Biochemist: The target is a DUF1659 domain-containing protein from Tissierellales, and the binder is a nanobody.

Target sequence: MSLKEYKYESKMKLEFDGGMDGDKQITKFKTYGNIKPDTDNEKFYQVAGSISALQSLPLLKVKRIEEIELEEE

Starting nanobody: DVQLVESGGGLVQPGGSLRLSCAASGFTDSINLQGWFRQAPGKEREFIGAIDLDGTMTFYAVSEKGRFTISRDNSKNTLYLQMNSLRPEDTAVYYCAAASTDPRTGRFLGYWGQGTLVTVSS

Predicted complex (target, then binder):
């Protein structure tokens, strides 16, 4: 069997430290899209760090979301 | 010193188009990202989109519906924001931003322009 893969544009999901509500840490999520699917993870992570400098919130997690369509050739 | 100077703002009618420019100077090799933000009256500053300086990564806020396009002219060190089909809710101060990683410390640093006002009359 031979499968064709079609990669859609990637999304970046960032989790930021939103401060405290009493003793509970609040997290904030921001999602960015339209990212070329062949961007390597080292560059992806570096860009996430750069975005955190512009958001004025500490970055907690960097997630890459991929959508890959599989089709029989 | 890193300087970012926005231009091209002004009054435009709904449905119109506007192209903003951000002239950059003083960039070091550690600058790796430029982007656009906006802030409408009484609201938090909102991310529009960004491009890395080697051109391998361009991305936009998920809420962006394709009316805005970011591009860069490397020969002029200038970032652009093309805005089409403008609506009154697009009225805001638009900011150019840049970010760097300090290679000695690994710290991320952000730089901001003073902004350019875009008013979409209703």
């Amino acid at each position: 069997m031979s499968l064709k893969e079609y990669k859609y544009e990637s999304k970046m999901k960032l989790e930021f430290d939103g401060g405290m509500d009493g003793d509970k840490q609040i997290t904030k999520f921001k999602t960015y899209g339209n990212i070329k699917p062949d961007t390597d993870n080292e560059k992806f992570y570096q860009v996430a760090g750069s975005i955190s400098a512009l958001q004025s919130l500490p970055l907690l997690k960097v997630k890459r979301i991929e959508e890959i369509e599989l089709e029989e050739e | 010193d890193v300087q970012l100077v926005e231009s091209g703002g002004g009054l435009v009618q709904p449905g119109g188009s506007l192209r903003l420019s951000c002239a950059a100077s003083g960039f070091t090799d550690s600058i790796n990202l430029q982007g656009w933000f906006r802030q409408a009256p009484g609201k938090e500053r909102e991310f529009i989109g960004a491009i890395d300086l080697d051109g391998t990564m361009t991305f936009y806020a998920v809420s962006e519906k394709g009316r805005f396009t970011i591009s860069r002219d490397n020969s002029k060190n200038t970032l652009y924001l093309q805005m089409n089909s403008l609506r009154p809710e697009d009225t805001a101060v638009y900011y150019c931003a840049a970010a760097s990683t300090d290679p000695r410390t690994g710290r991320f640093l952000g730089y901001w322009g003073q902004g350019t006002l875009v008013t979409v009359s209703s």

How does the nanobody sit on it?

Structural biologist: All the structures and binding effects we discuss are computed, not measured. Numbering runs sequentially along each chain, without an antibody scheme.

The nanobody covers a target helix and a neighbouring strand and loop. In CDR2, Asp52 and Asp54 form salt bridges with target Lys43, while Met57 and Phe59 rest on a hydrophobic patch around target Ile35 and Val47. CDR1 meets the helix at Ser50 and Ile51, and CDR3 lies along it from Gly49 to Leu54. Framework residues also touch target Leu54 and the stretch from Thr31 to Asn34.

Biochemist: Binder Phe59 touches target Tyr32, Ile35, Val47 and Ile51. Does F59M make the association less stable?

Structural biologist: No, it is predicted to become more stable, and this variant becomes the template, the design that substitutions are added to and compared with. Methionine touches the same residues, so the contacts alone don't explain the gain. Its flexible chain may fit the patch more comfortably than a rigid ring.

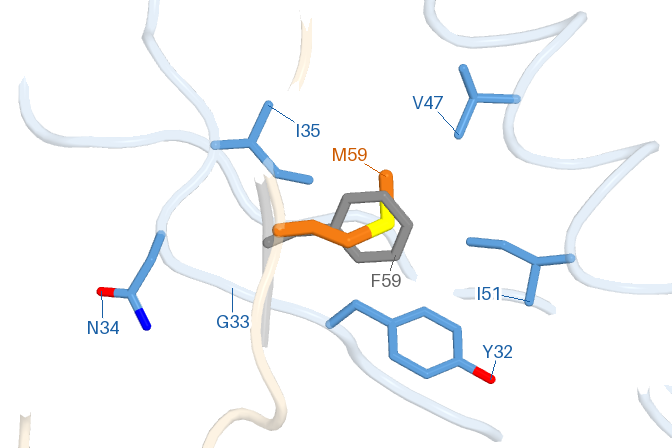
F59M, with the old side chain in gray, the new one in orange, and target residues including Tyr32, Ile35, Val47 and Ile51 in blue. Only one of the repeated predictions is pictured each time, with dashes for its possible hydrogen bonds; some don't hold up in repeat predictions, and the text doesn't count them.

Biochemist: Gly110 in CDR3 only grazes target Ala53 and Leu54. Is G110F neutral as far as binding goes?

Structural biologist: No, it is predicted to be detrimental, so glycine stays. The ring packs against both residues, but binder Asn32 loses its hydrogen bond to target Ser50, and binder Ala97 and Ala99 lose contact with target Leu54 and Ser50, respectively. The bulk probably displaces the nanobody from its seat on the helix.

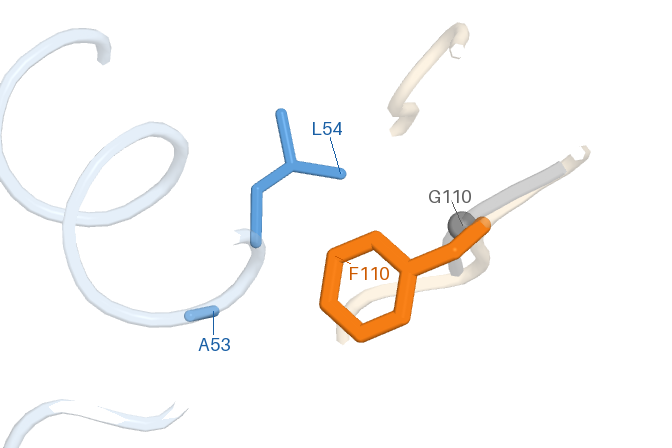
G110F beside target Ala53 and Leu54, with the old binder laid onto the new pose.

Biochemist: Binder Asp52 pairs with target Lys43. Does D52Y improve recognition of the target?

Structural biologist: No, modelled recognition worsens, and the template keeps aspartate. Tyrosine lies against target Lys43 and Val47 and hydrogen-bonds to Gln46, but the salt bridge goes and binder Leu33 leaves target Ile51. The large ring may be hard to accommodate without disturbing nearby packing.

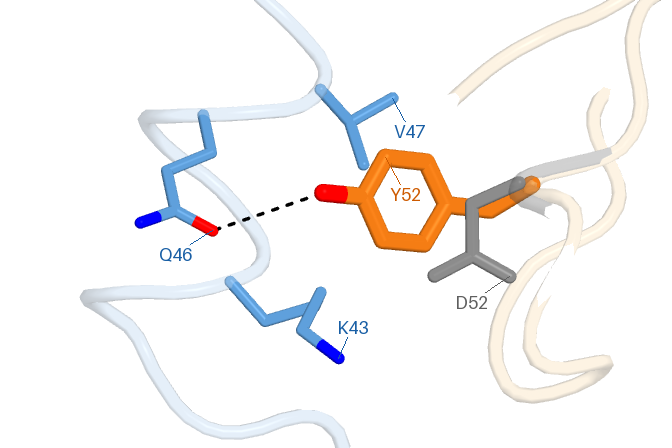
D52Y with target Lys43, Gln46 and Val47.

Biochemist: Leu109 in CDR3 hardly reaches target Ala53. Would ordering L109M give me a better binder than I have now?

Structural biologist: No, expect an equivalent one, so leucine stays. Methionine makes the same marginal contact, and exchanging similarly sized hydrophobic side chains at the rim probably changes little.

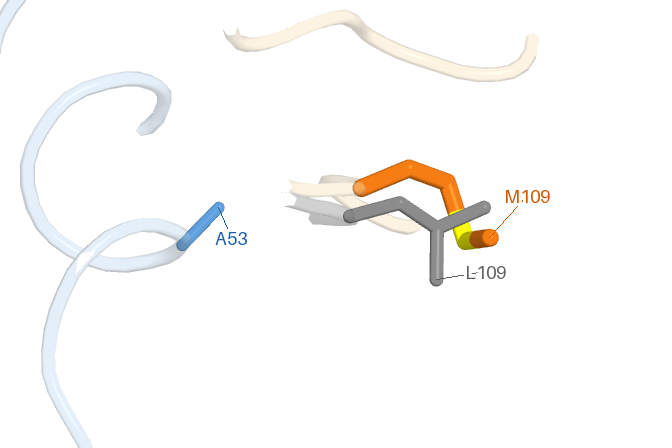
L109M near target Ala53.

Biochemist: Binder Asp54 also forms a salt bridge with target Lys43. Is the D54E variant a stronger binder than the template, or a weaker one?

Structural biologist: Neither; it is predicted to bind equivalently and is not carried forward. Glutamate preserves the salt bridge, and the flexible lysine can presumably adjust to its extra length.

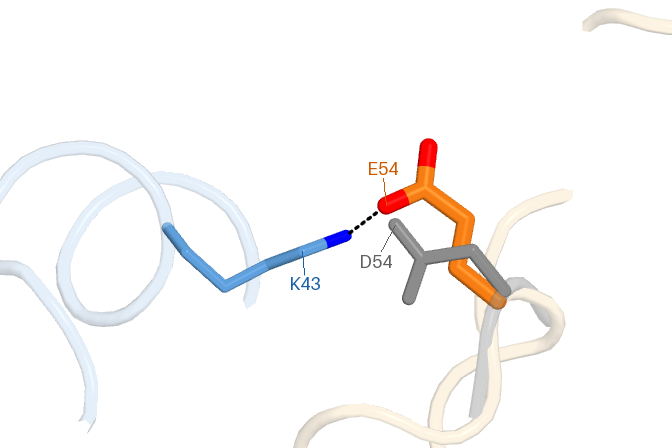
D54E with target Lys43.

Biochemist: Back to binder Leu109, at the edge of target Ala53. Following L109W, how does binding compare with the template's?

Structural biologist: It is predicted to be far worse, and the variant is set aside. No reliable arrangement of the complex emerges, so I can't describe new contacts. The indole may be too large for this part of CDR3, but that is conjecture.

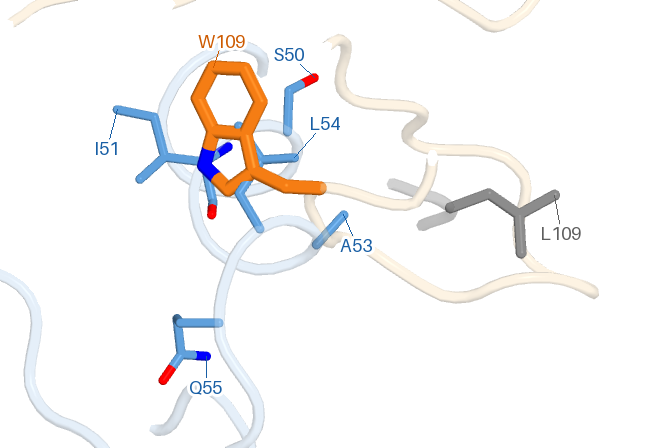
The L109W variant laid onto the template's pose, with target Ser50, Ile51, Ala53, Leu54 and Gln55.

Biochemist: In the template, binder Met57 nestles against target Ile35, Thr39, Phe44 and Val47. Does M57N make the association less stable?

Structural biologist: Yes, the computed association is less stable, so the template stands. Asparagine contacts target Lys36 and hydrogen-bonds to its backbone and to Thr39, but abandons the hydrophobic patch. Binder Met59 also loses target Tyr32. The new polar bonds apparently don't repay the lost nonpolar burial.

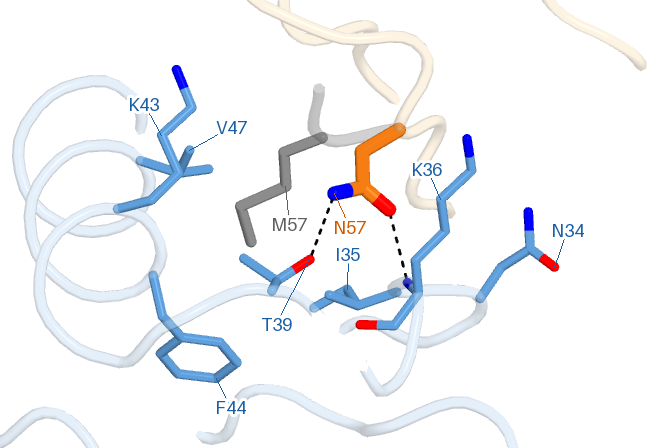
M57N among target residues including Ile35, Lys36, Thr39, Phe44 and Val47.

Biochemist: D54W replaces the binder's Asp54, a partner of target Lys43, with a large aromatic residue. Is that neutral for binding?

Structural biologist: Yes, neutral in the predictions, and it isn't kept. Tryptophan spreads over target Lys43, Gln46 and Val47. The backbones of binder Gly55 and Thr56 gain hydrogen bonds to target Lys36, and Thr56 touches target Thr39. However, both salt bridges go, along with the backbone bond from binder Tyr60 to target Gly33 and binder Val62's contact with target Thr31. Gains and losses seem to cancel.

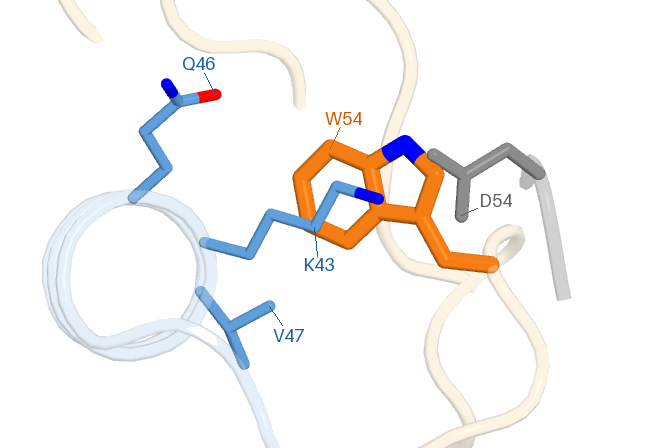
D54W with target Lys43, Gln46 and Val47.

Biochemist: Ala99 in CDR3 sits against target Ser50 and Leu54. Does A99L confer improved recognition?

Structural biologist: No, predicted recognition worsens sharply, and the template is unchanged. The variant can't be placed on the target with any confidence. Since alanine already reaches the helix, leucine may overfill the space.

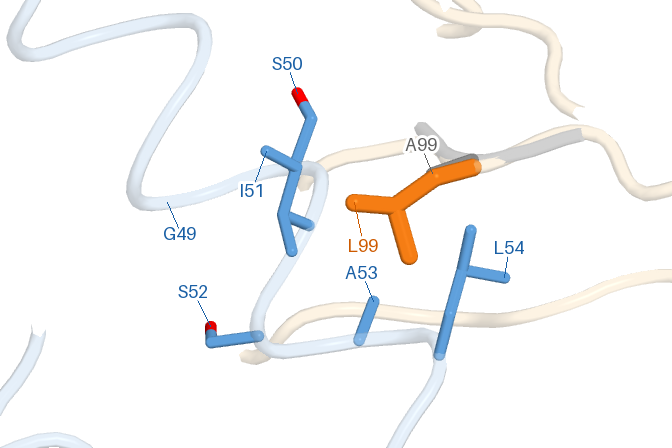
The A99L variant laid onto the template's pose, with target Gly49 through Leu54.

Biochemist: Binder Leu109 just brushes target Ala53. Would ordering L109I get me a better binder?

Structural biologist: No, the prediction is an equivalent binder, so leucine remains. Isoleucine makes equally little contact. The position seems to accept medium-sized hydrophobic side chains of different shapes, though not tryptophan's bulk.

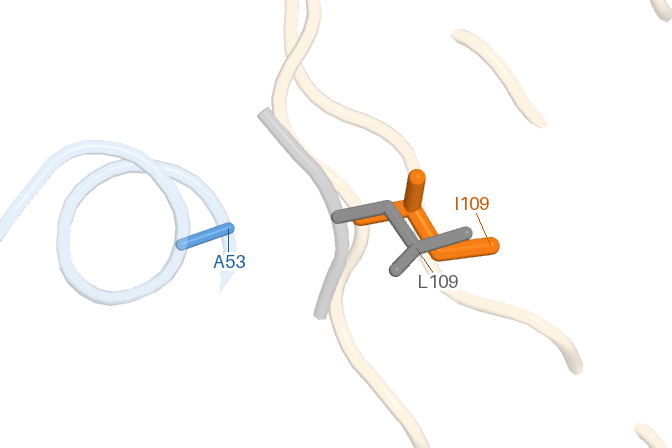
L109I near target Ala53.

Biochemist: Binder Gly110 skims target Ala53 and Leu54. Which describes the G110A variant, stronger than the template or weaker?

Structural biologist: Neither; its modelled binding is equivalent, and glycine stays. The added methyl meets target Leu54, while binder Leu33 loses target Ile51. There appears to be room for a small side chain, with no net reward.

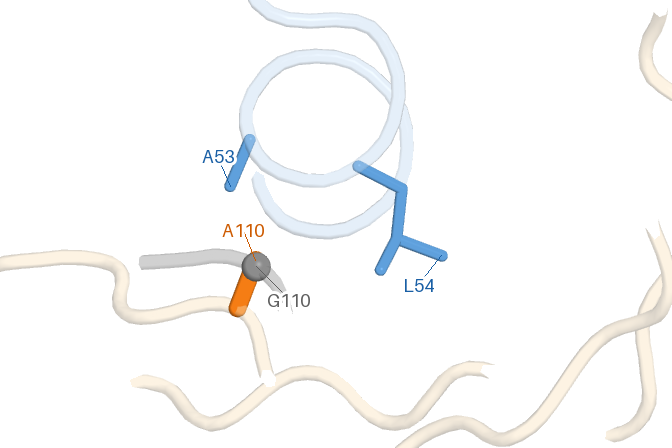
G110A beside target Ala53 and Leu54.

Biochemist: Take binder Asp52 and its salt bridge to target Lys43 again. After D52N, the charge would be gone, but first consider binder Met57, on target Ile35, Thr39, Phe44 and Val47. Following M57S alone, how does binding compare?

Structural biologist: It is predicted to be worse than the template's, so serine is dropped. It touches only target Lys36. Binder Phe37 gains contact with target Gln55 and binder Thr58 hydrogen-bonds to target Asn34, but binder Leu33 and Met59 lose target Ile51 and Tyr32, respectively. As with asparagine, the likely cost is an uncovered hydrophobic patch.

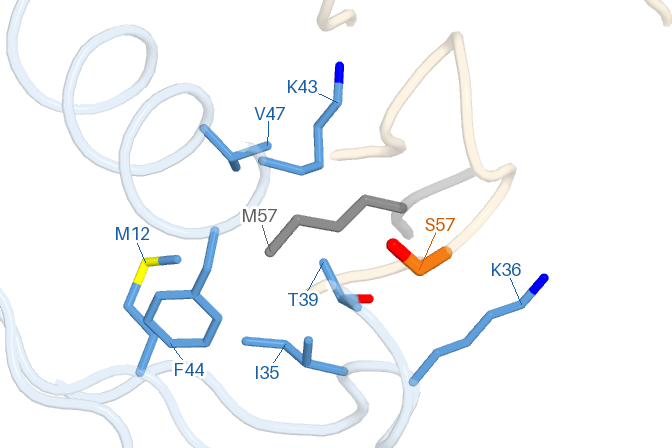
M57S among target residues including Ile35, Lys36, Thr39, Phe44 and Val47.

Biochemist: Now D52N, where the binder's aspartate pairs with target Lys43. Does it make the association less stable?

Structural biologist: No, predicted stability is about the same, and aspartate stays. Asparagine has only glancing contact with target Lys43 and Val47. This salt bridge therefore looks dispensable, which suggests that tyrosine's problem is its size more than its lack of charge.

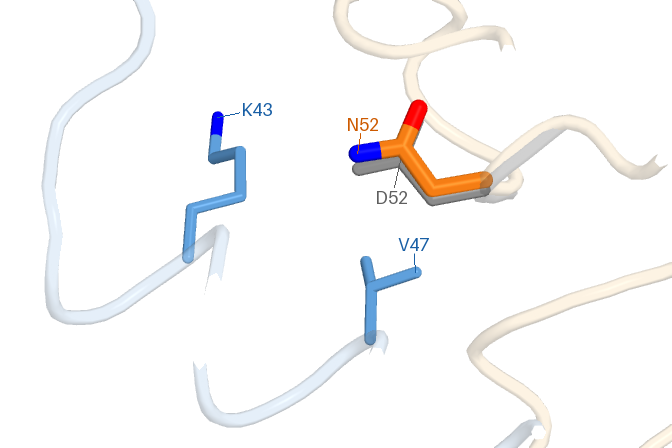
D52N with target Lys43 and Val47.

Biochemist: M57T puts a branched residue where binder Met57 meets target Ile35, Thr39, Phe44 and Val47. Is it a neutral change?

Structural biologist: No, it is computed to be detrimental and isn't adopted. Threonine scarcely reaches target Thr39 and misses the rest. Binder Phe47 gains target Ile51 as binder Leu33 loses it, binder Met59 trades target Tyr32 for Met12, and binder Phe108 loses target Ala53. Again, a short polar side chain seems unable to cover the patch.

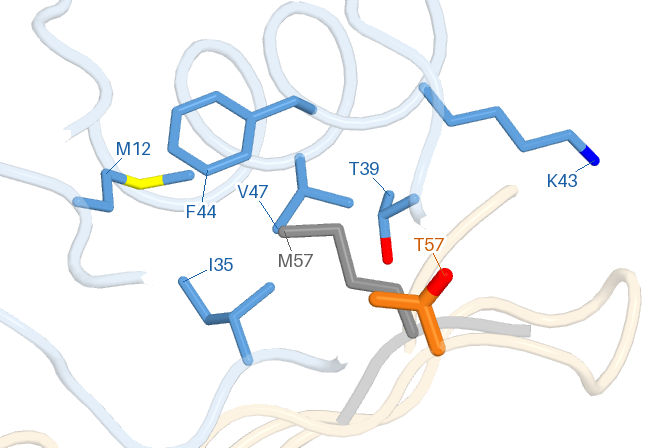
M57T among target residues including Ile35, Thr39, Phe44 and Val47.

Biochemist: Binder Ala99 contacts target Ser50 and Leu54. Does A99V improve recognition of the target?

Structural biologist: Yes, predicted recognition improves, and A99V joins F59M in the template. Valine keeps both contacts. Binder Phe47 gains target Ile51 and binder Met59 gains target Met12, although binder Asn32 loses its hydrogen bond to target Ser50 and binder Phe108 leaves target Ala53. Valine plausibly fills a space that alanine underfills and leucine exceeds.

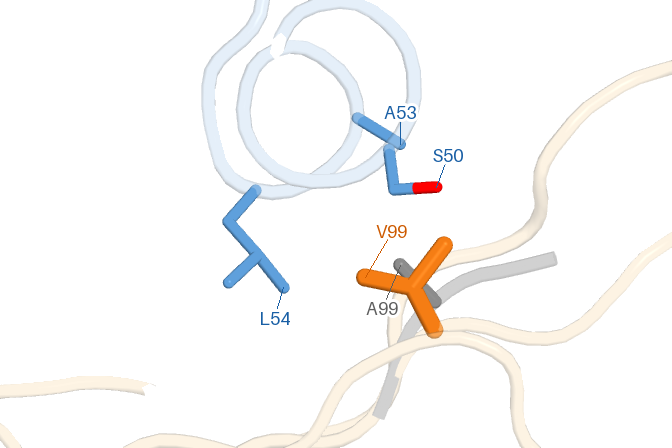
A99V with target Ser50, Ala53 and Leu54.

Biochemist: Phe108 in CDR3 now lies over target Gly49 and Ser50. Would ordering F108L give me a better binder?

Structural biologist: No, an equivalent one is expected, so phenylalanine stays. Leucine retains only the contact with target Gly49, suggesting that the ring's additional reach contributes little.

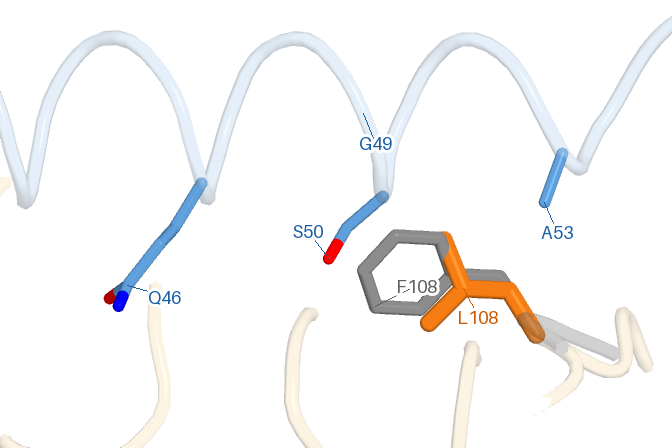
F108L with target Gln46, Gly49, Ser50 and Ala53.

Biochemist: In this template, binder Met57 touches target Ile35, Thr39, Lys43, Phe44 and Val47. Is the M57F variant a stronger binder or a weaker one?

Structural biologist: A stronger one, by prediction, and it becomes the template. The ring keeps those partners except target Phe44. Binder Asn32 regains its hydrogen bond to target Ser50 and binder Leu33 reaches target Val47, while binder Asp54 loses its salt bridge. A broad nonpolar face probably covers this patch better, though the adjustments in CDR1 may contribute.

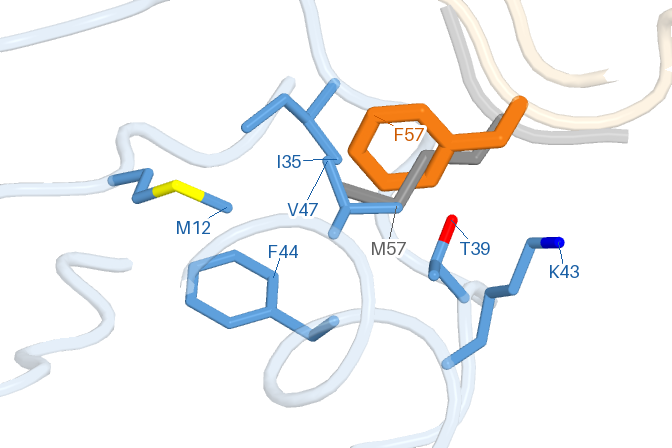
M57F among target residues including Ile35, Thr39, Lys43, Phe44 and Val47.

Biochemist: Binder Met59 now contacts target Met12, Tyr32, Ile35, Val47 and Ile51. Following M59F, how does binding compare with the template's?

Structural biologist: Modelled binding is worse, so methionine stays. Phenylalanine touches the same residues, while binder Phe57 gains target Phe44 and binder Leu33 loses target Val47. Those contacts don't clearly explain the result, but methionine is preferred in both backgrounds, consistent with a site that suits a flexible chain.

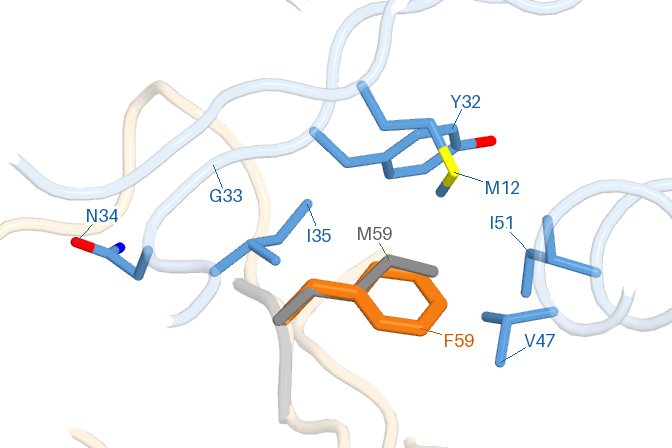
M59F among target residues including Met12, Tyr32, Ile35, Val47 and Ile51.

Biochemist: Which design ranks highest overall?

Structural biologist: F59M+A99V+M57F. It is predicted to bind far better than the starting design, and its interface is modelled with confidence.

Its sequence: DVQLVESGGGLVQPGGSLRLSCAASGFTDSINLQGWFRQAPGKEREFIGAIDLDGTFTMYAVSEKGRFTISRDNSKNTLYLQMNSLRPEDTAVYYCAAVSTDPRTGRFLGYWGQGTLVTVSS

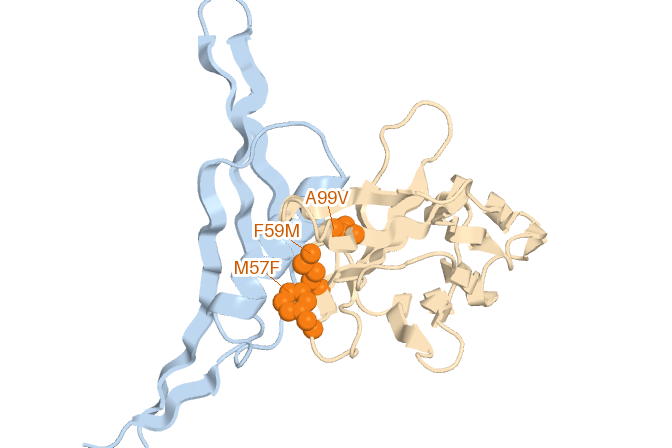
The whole final complex, with the target in pale blue, the binder in pale orange and the side chains of F59M+A99V+M57F as orange spheres.

Biochemist: So what does this target want from a binder?

Structural biologist: The predictions favor closely fitted hydrophobic side chains at three binder positions. Position 57 wants a large nonpolar residue over target Ile35, Thr39 and Val47, with phenylalanine ahead of methionine. Position 59 prefers flexible methionine to phenylalanine between the target's strands and helix. Position 99 favors compact valine against target Ser50 and Leu54.

Around these, the best model has binder Phe37, Ala97 and Trp112 against target Leu54, binder Leu33 on the helix, and binder Phe47 and Val62 on target Tyr32. Binder Asn32 and Tyr60 hydrogen-bond to target Ser50 and Gly33, respectively. None of these positions is varied here, so their individual worth is unknown.

Neither salt bridge to target Lys43 appears essential, and binder positions 54 and 108 tolerate the replacements considered. The predictions argue against short polar residues at 57, even when they add hydrogen bonds, and against excess bulk elsewhere: tyrosine at 52, phenylalanine at 110 and, above all, leucine at 99 or tryptophan at 109.